Target, a virulence factor domain-containing protein from Chloroflexota: MASYQVLYWSDIPVQVKAWVGRNRCSVPLSARFIEAADAAAMAAGLTGSDAYTEQYRWSETQEREGSPEEVAAAVAAELEAQHLEINWRATAQRLREQRRNNG

Starting binder, a 115-residue nanobody: QLQLVESGGGLVQAGGSMRLSCAASRNIMFYEVGWHRQAPGKQRELVAKIVMKYTDYADSVKGRFTISRDNTKNTVYLQMNSLKVEDTAVYYCAATEPGRKEEYWGQGTQVTVSS

Backbone model:
Amino acid sequence: MASYQVLYWSDIPVQVKAWVGRNRCSVPLSARFIEAADAAAMAAGLTGSDAYTEQYRWSETQEREGSPEEVAAAVAAELEAQHLEINWRATAQRLREQRRNNG
Amino acid sequence: QLQLVESGGGLVQAGGSMRLSCAASRNIMFYEVGWHRQAPGKQRELVAKIVMKYTDYADSVKGRFTISRDNTKNTVYLQMNSLKVEDTAVYYCAATEPGRKEEYWGQGTQVTVSS
């Protein structure tokens, strides 16, 4: 039984982290996810490392049968299949609206 | 559990250049990594930081220092040019997993700039 979390940048998944005790495995998603996050950040007018870092969040911890390696790979594959397309423009629009409303 | 090891420090004359390396024990692709420095009797100060391709610099080093990363080597670099005596300090690498508050620190590397 491994625990896992998904790292999101805004609403875009970018990495899966899975573990059992001290045995840990991190699997980044394919480059198109990171590229989408970068495009969204640029389109939303985020500047500097602080603005970019503020958009990261971890999902709630979940559990699944398997080793950390097996679980991280399986969850990553599911996320890849669930996101055949990544609408980073919608992400950027939402971020611009959030920043305007928050201040 | 994440270990950071700084290297590349030493003695250099004012006006010279030096490159520091921060080698991580595991993948830090998504981590925010910063270089900090502490001169004798001074408070530790942030010098530069990087997350993905986004960088920030302290005003005192802008135009002279460049932070960069090589994710294939799990290493972050600080290129220091046009060094001044006031850049003399112990330089520390620090990393934070995104979305978390815990910082991981290296043991530091001494940089000494002589006039």
């Amino acid at each position: 039984m491994a625990s896992y979390q998904v790292l999101y940048w805004s609403d875009i998944p970018v990495q899966v982290k899975a573990w059992v005790g001290r045995n840990r495995c991190s699997v980044p998603l394919s480059a198109r996810f990171i590229e989408a996050a970068d495009a969204a950040a640029m389109a939303a007018g985020l500047t500097g490392s602080d603005a970019y870092t503020e958009q990261y969040r971890w999902s709630e911890t979940q559990e699944r049968e398997g080793s950390p390696e097996e679980v991280a790979a399986a969850v990553a594959a599911e996320l890849e299949a669930q996101h055949l397309e990544i609408n980073w423009r919608a992400t950027a629009q939402r971020l611009r609206e959030q920043r305007r409303n928050n201040g | 559990q994440l270990q950071l090891v700084e290297s590349g420090g030493g003695l250099v004359q004012a006006g010279g250049s030096m490159r520091l390396s921060c080698a991580a024990s595991r993948n830090i692709m998504f981590y925010e990594v910063g270089w900090h420095r502490q001169a004798p009797g001074k408070q530790r100060e942030l010098v530069a930081k990087i997350v993905m391709k986004y960088t920030d610099y302290a005003d005192s080093v802008k135009g002279r220092f460049t932070i960069s990363r090589d994710n294939t080597k799990n290493t972050v670099y600080l290129q220091m040019n046009s060094l001044k005596v006031e850049d003399t300090a112990v330089y520390y690498c620090a990393a934070t997993e995104p979305g978390r508050k815990e910082e991981y620190w290296g043991q530091g590397t001494q940089v000494t700039v002589s006039s």

The target site spans helices (including Ile34, Met42, Ser49, Asp50 and Tyr52), strands (including Leu7, Gln15, Lys17, Tyr56 and Trp58) and loop residues Thr47 and Gly48. Numbering runs sequentially along each chain, without an antibody scheme.

All structures and outcomes here are computed, not measured. Each mutant makes one substitution in the best binder so far, called the template, and is compared with it.

Problem: Binder Asp56 in CDR2 hydrogen-bonds to target Ser49 and lies near the like-charged target Asp50. Which way, if any, does Asp56Gln move binding?

Solution: Neither way appreciably, by prediction, so the template stays. Glutamine hydrogen-bonds to both target residues, and binder Tyr54 gains contact with target Thr47. Losing the bond to Ser49's backbone may offset the relief from repulsion.

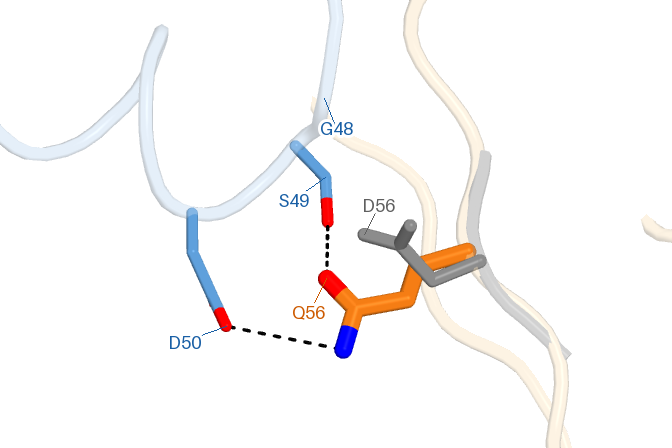
Asp56Gln beside target Gly48, Ser49 and Asp50, with the old side chain gray, the new one orange and target residues blue. In every panel, a dashed line is a polar contact in that particular model; the text counts only contacts that most of the models share.

Problem: Binder Phe30 in CDR1 nestles among target Leu7, Val14, Gln15, Pro28, Ile34 and Tyr56. Does Phe30Asn hurt binding?

Solution: Yes, predicted binding weakens, and Phe30 stays. Asparagine offers only a hydrogen bond to target Gln15, probably a poor exchange for covering a largely hydrophobic patch.

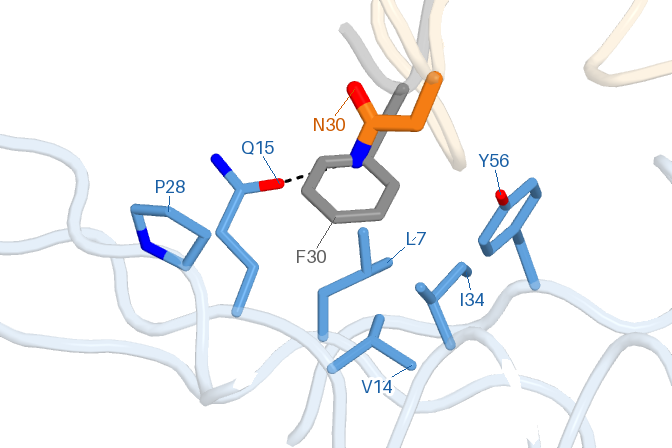
Phe30Asn with target Leu7, Val14, Gln15, Pro28, Ile34 and Tyr56.

Problem: Is Phe30Trp, which enlarges the ring facing that same patch, likely to make the binder stickier?

Solution: No, it is predicted to be far less sticky and is dropped. The mutant cannot be placed reliably on the target, so its contacts are unknown. Tryptophan may simply be too large.

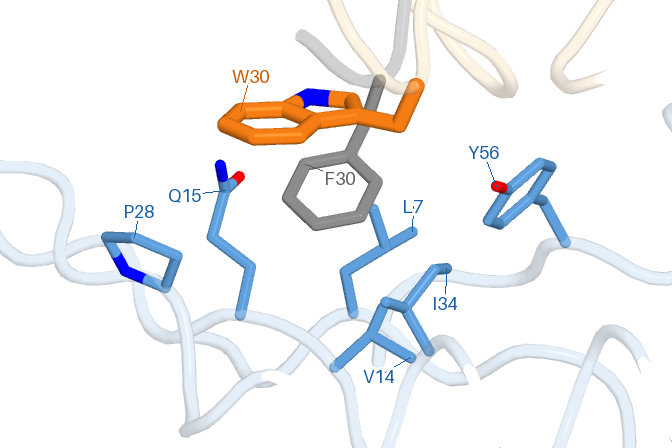
Phe30Trp with target Leu7, Val14, Gln15, Pro28, Ile34 and Tyr56.

Problem: Binder Glu32 in CDR1 sits near target Asp50, another acid. Rate Glu32Leu as positive, negative or null for affinity.

Solution: Positive, by prediction, and this mutant becomes the template. Leucine only grazes target Ser49 and Thr53, so the gain probably owes more to removing charge repulsion than to packing.

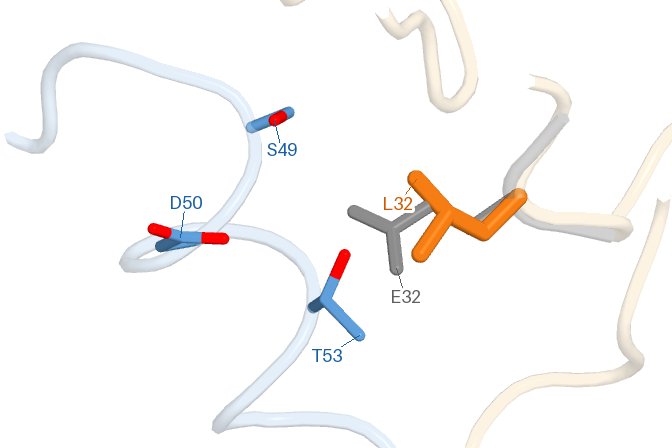
Glu32Leu beside target Ser49, Asp50 and Thr53.

Problem: Binder Tyr54 in CDR2 rests against target Ser49 and Tyr52. In which direction, if any, does Tyr54Trp shift binding?

Solution: Upward: modelled binding improves, and Trp54 joins the template. It contacts target Met42, Thr47, Gly48 and Tyr52. The larger ring system likely buries more surface where helices and loop meet.

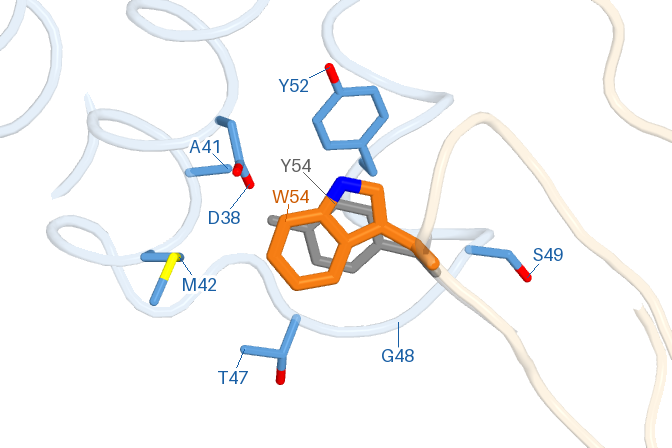
Tyr54Trp among target residues including Met42, Thr47, Gly48 and Tyr52.

Problem: Binder Lys53 in CDR2 lies against target Asp38 and forms a salt bridge with it. Does Lys53Ile hurt binding?

Solution: No, predicted binding is essentially unchanged, and the template keeps lysine. Isoleucine merely brushes target Asp38 and Met42. The salt bridge apparently adds little, perhaps because water competes for both charges.

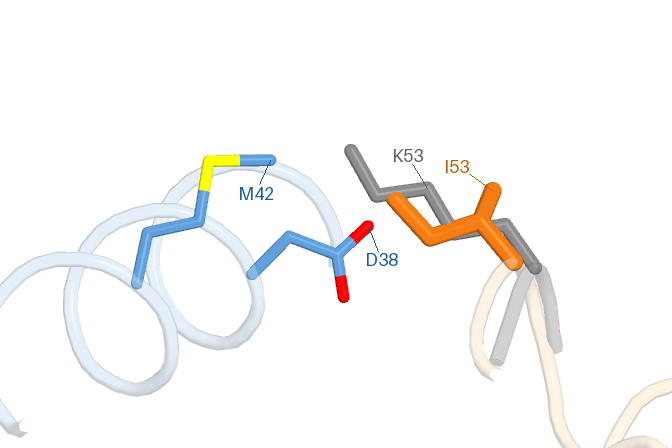
Lys53Ile beside target Asp38 and Met42.

Problem: Binder Met29 in CDR1 lightly touches target Pro28 and Ile34. Is Met29Leu likely to make the binder stickier?

Solution: No, binding is expected to stay about the same, and Met29 remains. Leucine makes the same faint contacts, suggesting a peripheral position.

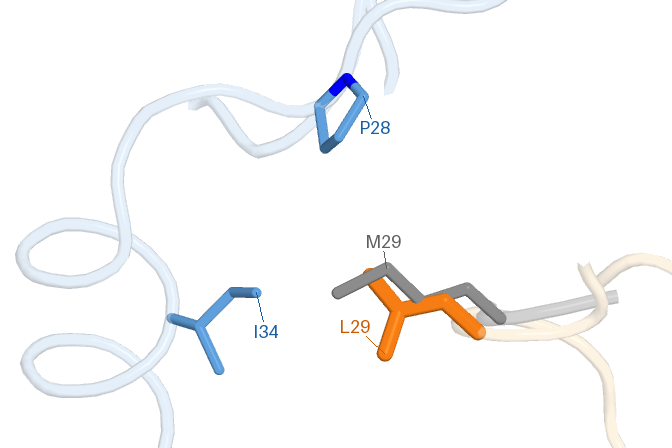
Met29Leu beside target Pro28 and Ile34.

Problem: Binder Pro98 in CDR3 leans on target Tyr56, while its backbone hydrogen-bonds to target Trp58. Is Pro98Leu positive, negative or null for affinity?

Solution: Positive, as computed, and Leu98 enters the template. Both contacts persist. Binder Leu32 now packs against target Thr53, while binder Asp56 is no longer close to target Asp50. Binder Phe30 and Glu97 lose their packing with target Tyr56 and Trp58, respectively. Replacing rigid proline may let the interface settle more favorably.

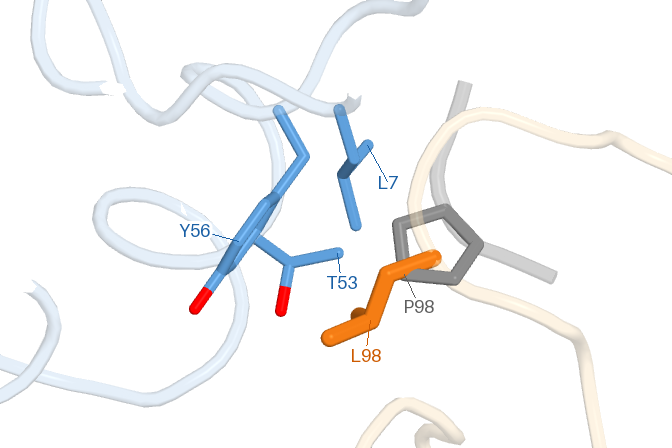
Pro98Leu with target Leu7, Thr53 and Tyr56.

Problem: Binder Phe30 now contacts target Leu7, Val14, Gln15, Pro28 and Ile34. Give the direction of any binding change for Phe30Val.

Solution: Steeply downward, by prediction, so the template stands. Valine reaches only target Leu7 and Gln15. It seems too small for the patch, and new contacts from binder Met29 and Glu97 do not compensate.

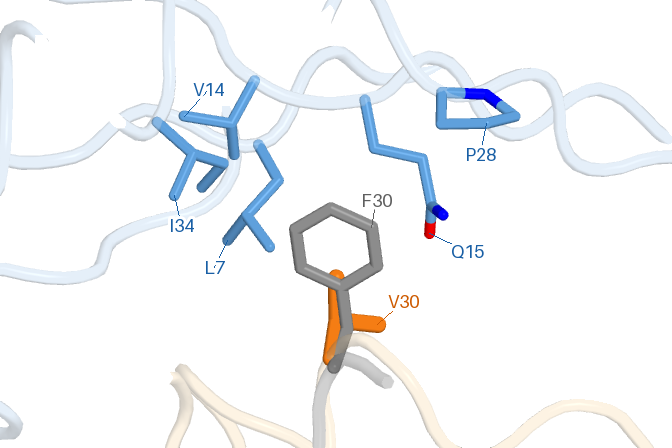
Phe30Val with target Leu7, Val14, Gln15, Pro28 and Ile34.

Problem: Binder Leu98 touches target Tyr56 and bonds through its backbone to target Trp58. Does Leu98Tyr hurt binding?

Solution: Yes, modelled binding suffers, and leucine stays. Tyrosine keeps both contacts, but binder Leu32, Trp54 and Asp56 lose packing with target Thr53, Ala41 and Ser49, respectively. The ring may nudge the binder out of position.

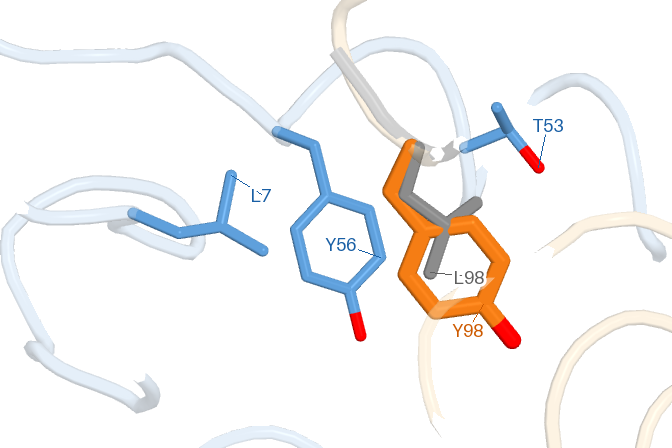
Leu98Tyr with target Leu7, Thr53 and Tyr56.

Problem: Binder Glu97 in CDR3 forms a salt bridge with target Lys17. Is Glu97Leu likely to make the binder stickier?

Solution: No, it is predicted to be less sticky and is set aside. Leucine lies against target Trp58, which apparently cannot repay the lost charge pairing.

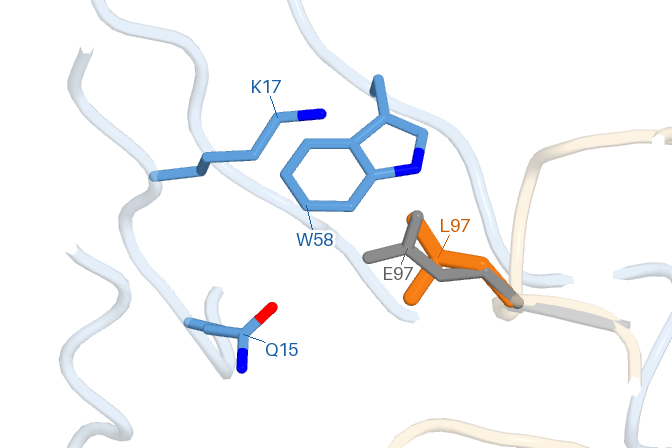
Glu97Leu beside target Gln15, Lys17 and Trp58.

Problem: Binder Met29 now just grazes target Ile34. Rate Met29Phe as positive, negative or null for affinity.

Solution: Null, by prediction, leaving the template as it is. Phenylalanine meets target Ile34 more fully, but extra contact at this position seems to count for little.

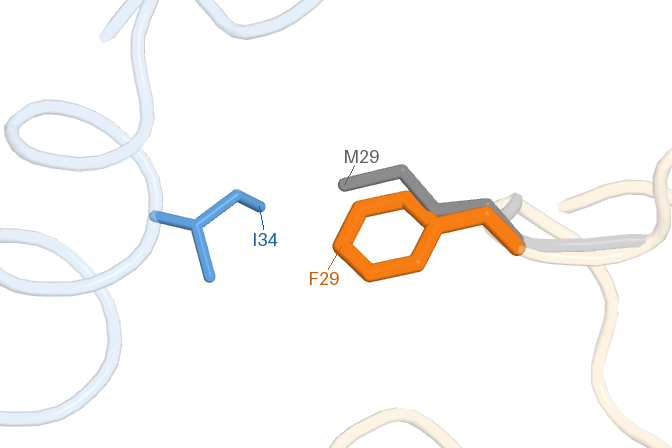
Met29Phe beside target Ile34.

Problem: Binder Gly99 in CDR3 skims target Tyr56 and Trp58. Which way, if any, does Gly99Leu move binding?

Solution: Downward: computed binding deteriorates greatly, and glycine stays. Leucine contacts target Tyr56, Arg57 and Trp58, but the hydrogen bonds from binder Leu98 to target Trp58 and binder Arg100 to target Gln5 vanish. So does binder Leu32's packing against target Thr53. The added side chain probably displaces the loop.

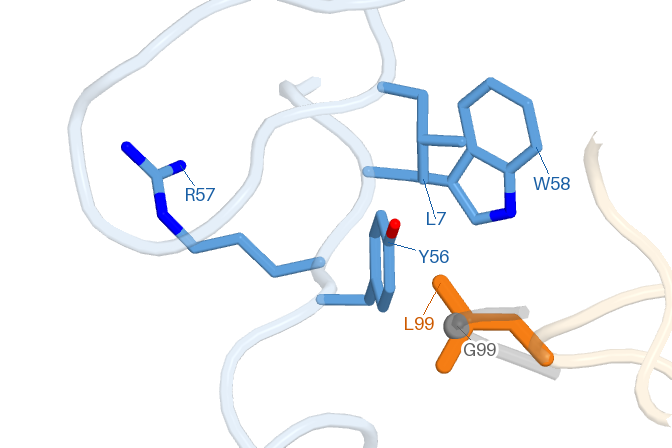
Gly99Leu with target Leu7, Tyr56, Arg57 and Trp58.

Problem: Gly99Met puts an unbranched side chain at the same spot by target Tyr56 and Trp58. Does it hurt binding?

Solution: Yes, predicted binding falls sharply, and the mutant is dropped. Methionine rests on target Tyr56, and binder Leu32 again loses its hold on target Thr53. The hydrogen bonds survive this time, suggesting that the underlying need is glycine's small size or backbone freedom.

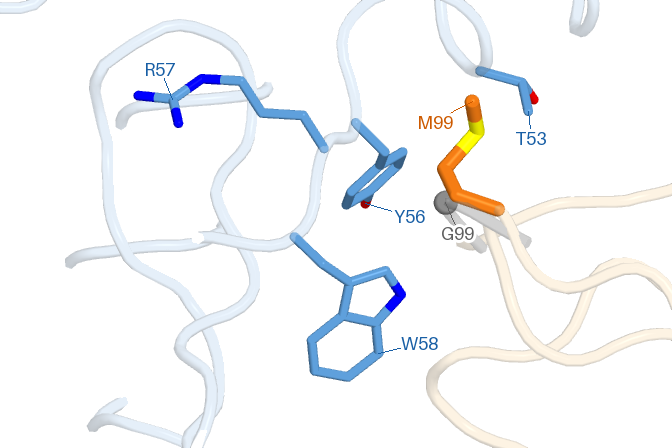
Gly99Met with target Thr53, Tyr56, Arg57 and Trp58.

Problem: Glu97Asp shortens the binder acid that pairs with target Lys17. Is the mutant likely to be stickier?

Solution: No, it is expected to be much less sticky, so Glu97 remains. Aspartate scarcely reaches target Lys17, and the salt bridge is lost, so length appears to matter as well as charge.

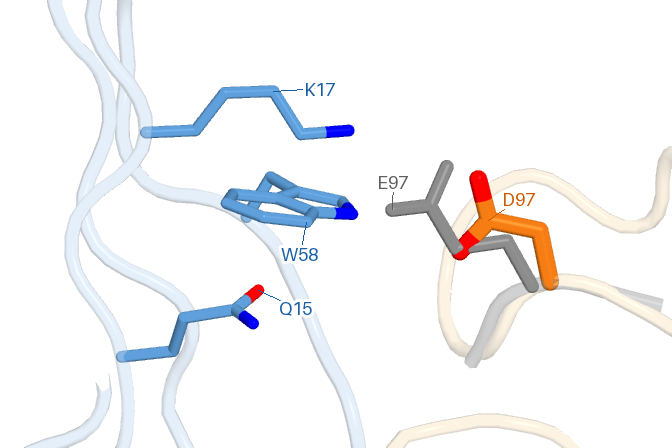
Glu97Asp beside target Gln15, Lys17 and Trp58.

Problem: Leu98Phe replaces the binder leucine that meets target Tyr56 and Trp58. Is it positive, negative or null for affinity?

Solution: Strongly negative, as modelled, and the template holds. Local contacts persist, but binder Trp54 and Asp56 lose packing with target Ala41 and Ser49, again suggesting that a ring shifts the binder. The contacts do not explain why phenylalanine costs more than tyrosine.

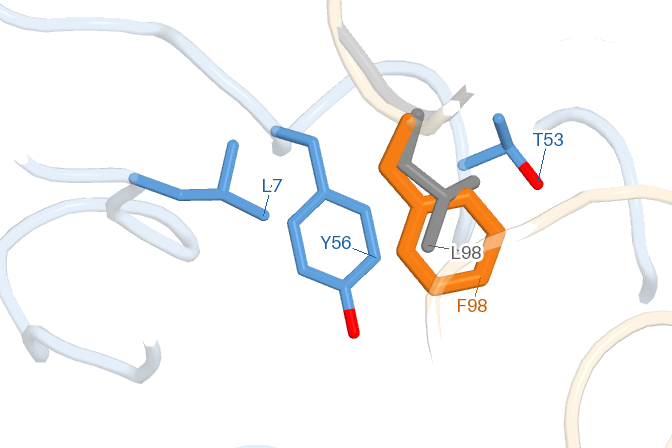
Leu98Phe with target Leu7, Thr53 and Tyr56.

Problem: Leu98Val puts a smaller branched side chain where leucine meets target Tyr56. Give the direction of any change in binding.

Solution: No clear change is predicted, and Leu98 is retained. Valine keeps leucine's contacts and adds target Leu7, while packing elsewhere is both gained and lost. A modest aliphatic side chain seems sufficient here.

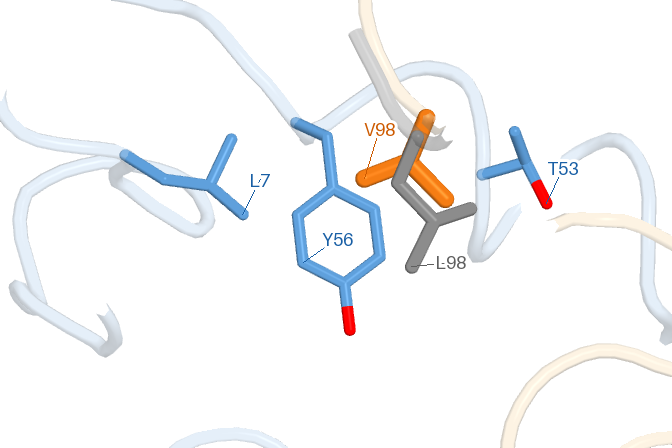
Leu98Val with target Leu7, Thr53 and Tyr56.

Problem: Binder Val51 in CDR2 sits against target Ser49 and Tyr52. Does Val51Leu hurt binding?

Solution: Yes, computed binding is far weaker, and valine stays. Leucine keeps only target Tyr52, while binder Leu32 and Met52 lose packing with target Thr53 and Tyr52, respectively. The longer side chain may pry a snug region apart.

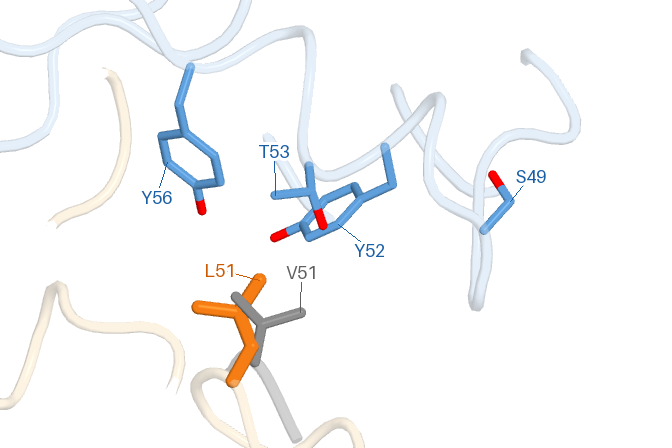
Val51Leu with target Ser49, Tyr52, Thr53 and Tyr56.

Problem: Phe30Leu replaces the binder ring lying on target Leu7, Val14, Gln15, Pro28 and Ile34. Is it likely to make the binder stickier?

Solution: No, it is predicted to be less sticky, so Phe30 stays. Leucine packs only against target Gln15, suggesting that hydrophobicity cannot replace the ring's shape and reach.

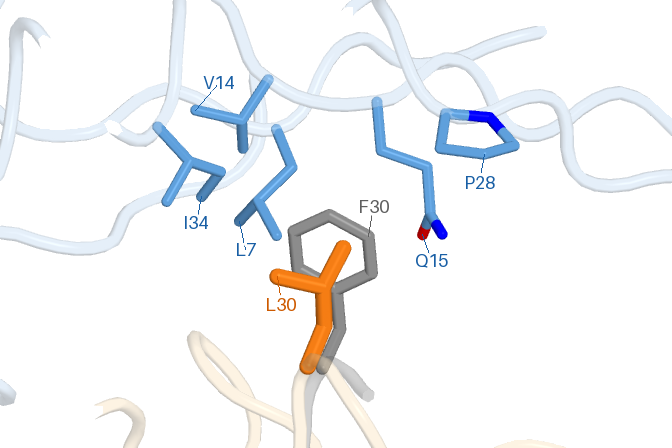
Phe30Leu with target Leu7, Val14, Gln15, Pro28 and Ile34.

The best design overall carries Glu32Leu, Tyr54Trp and Pro98Leu. It is predicted to bind far better than the starting nanobody, with a confidently modelled interface.

Final binder: QLQLVESGGGLVQAGGSMRLSCAASRNIMFYLVGWHRQAPGKQRELVAKIVMKWTDYADSVKGRFTISRDNTKNTVYLQMNSLKVEDTAVYYCAATELGRKEEYWGQGTQVTVSS

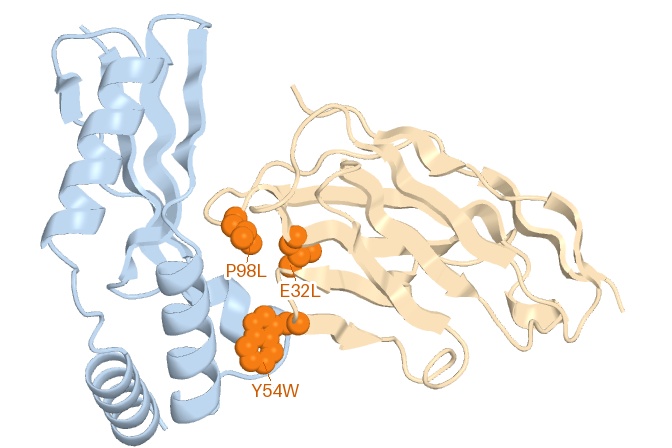
The whole final complex, with the target pale blue, the binder pale orange and the side chains from Glu32Leu, Tyr54Trp and Pro98Leu as orange spheres.

The predictions favor a binder anchored by Phe30 on the hydrophobic patch around target Leu7, Val14 and Ile34, by compact Val51 against target Ser49 and Tyr52, and by broad Trp54 reaching target Met42 and Thr47. At binder position 32, near target Asp50, they prefer neutral leucine to glutamate. In CDR3 they favor Glu97, long enough to pair with target Lys17, then leucine or valine at 98, against target Tyr56 with a backbone bond to target Trp58, then glycine at 99.

Binder positions 29, 53 and 56 appear indifferent to the substitutions tried. The predictions argue against replacing Phe30, lengthening Val51, shortening or neutralizing Glu97, placing an aromatic ring at 98, or adding bulk at 99, where new local contacts come at the expense of others.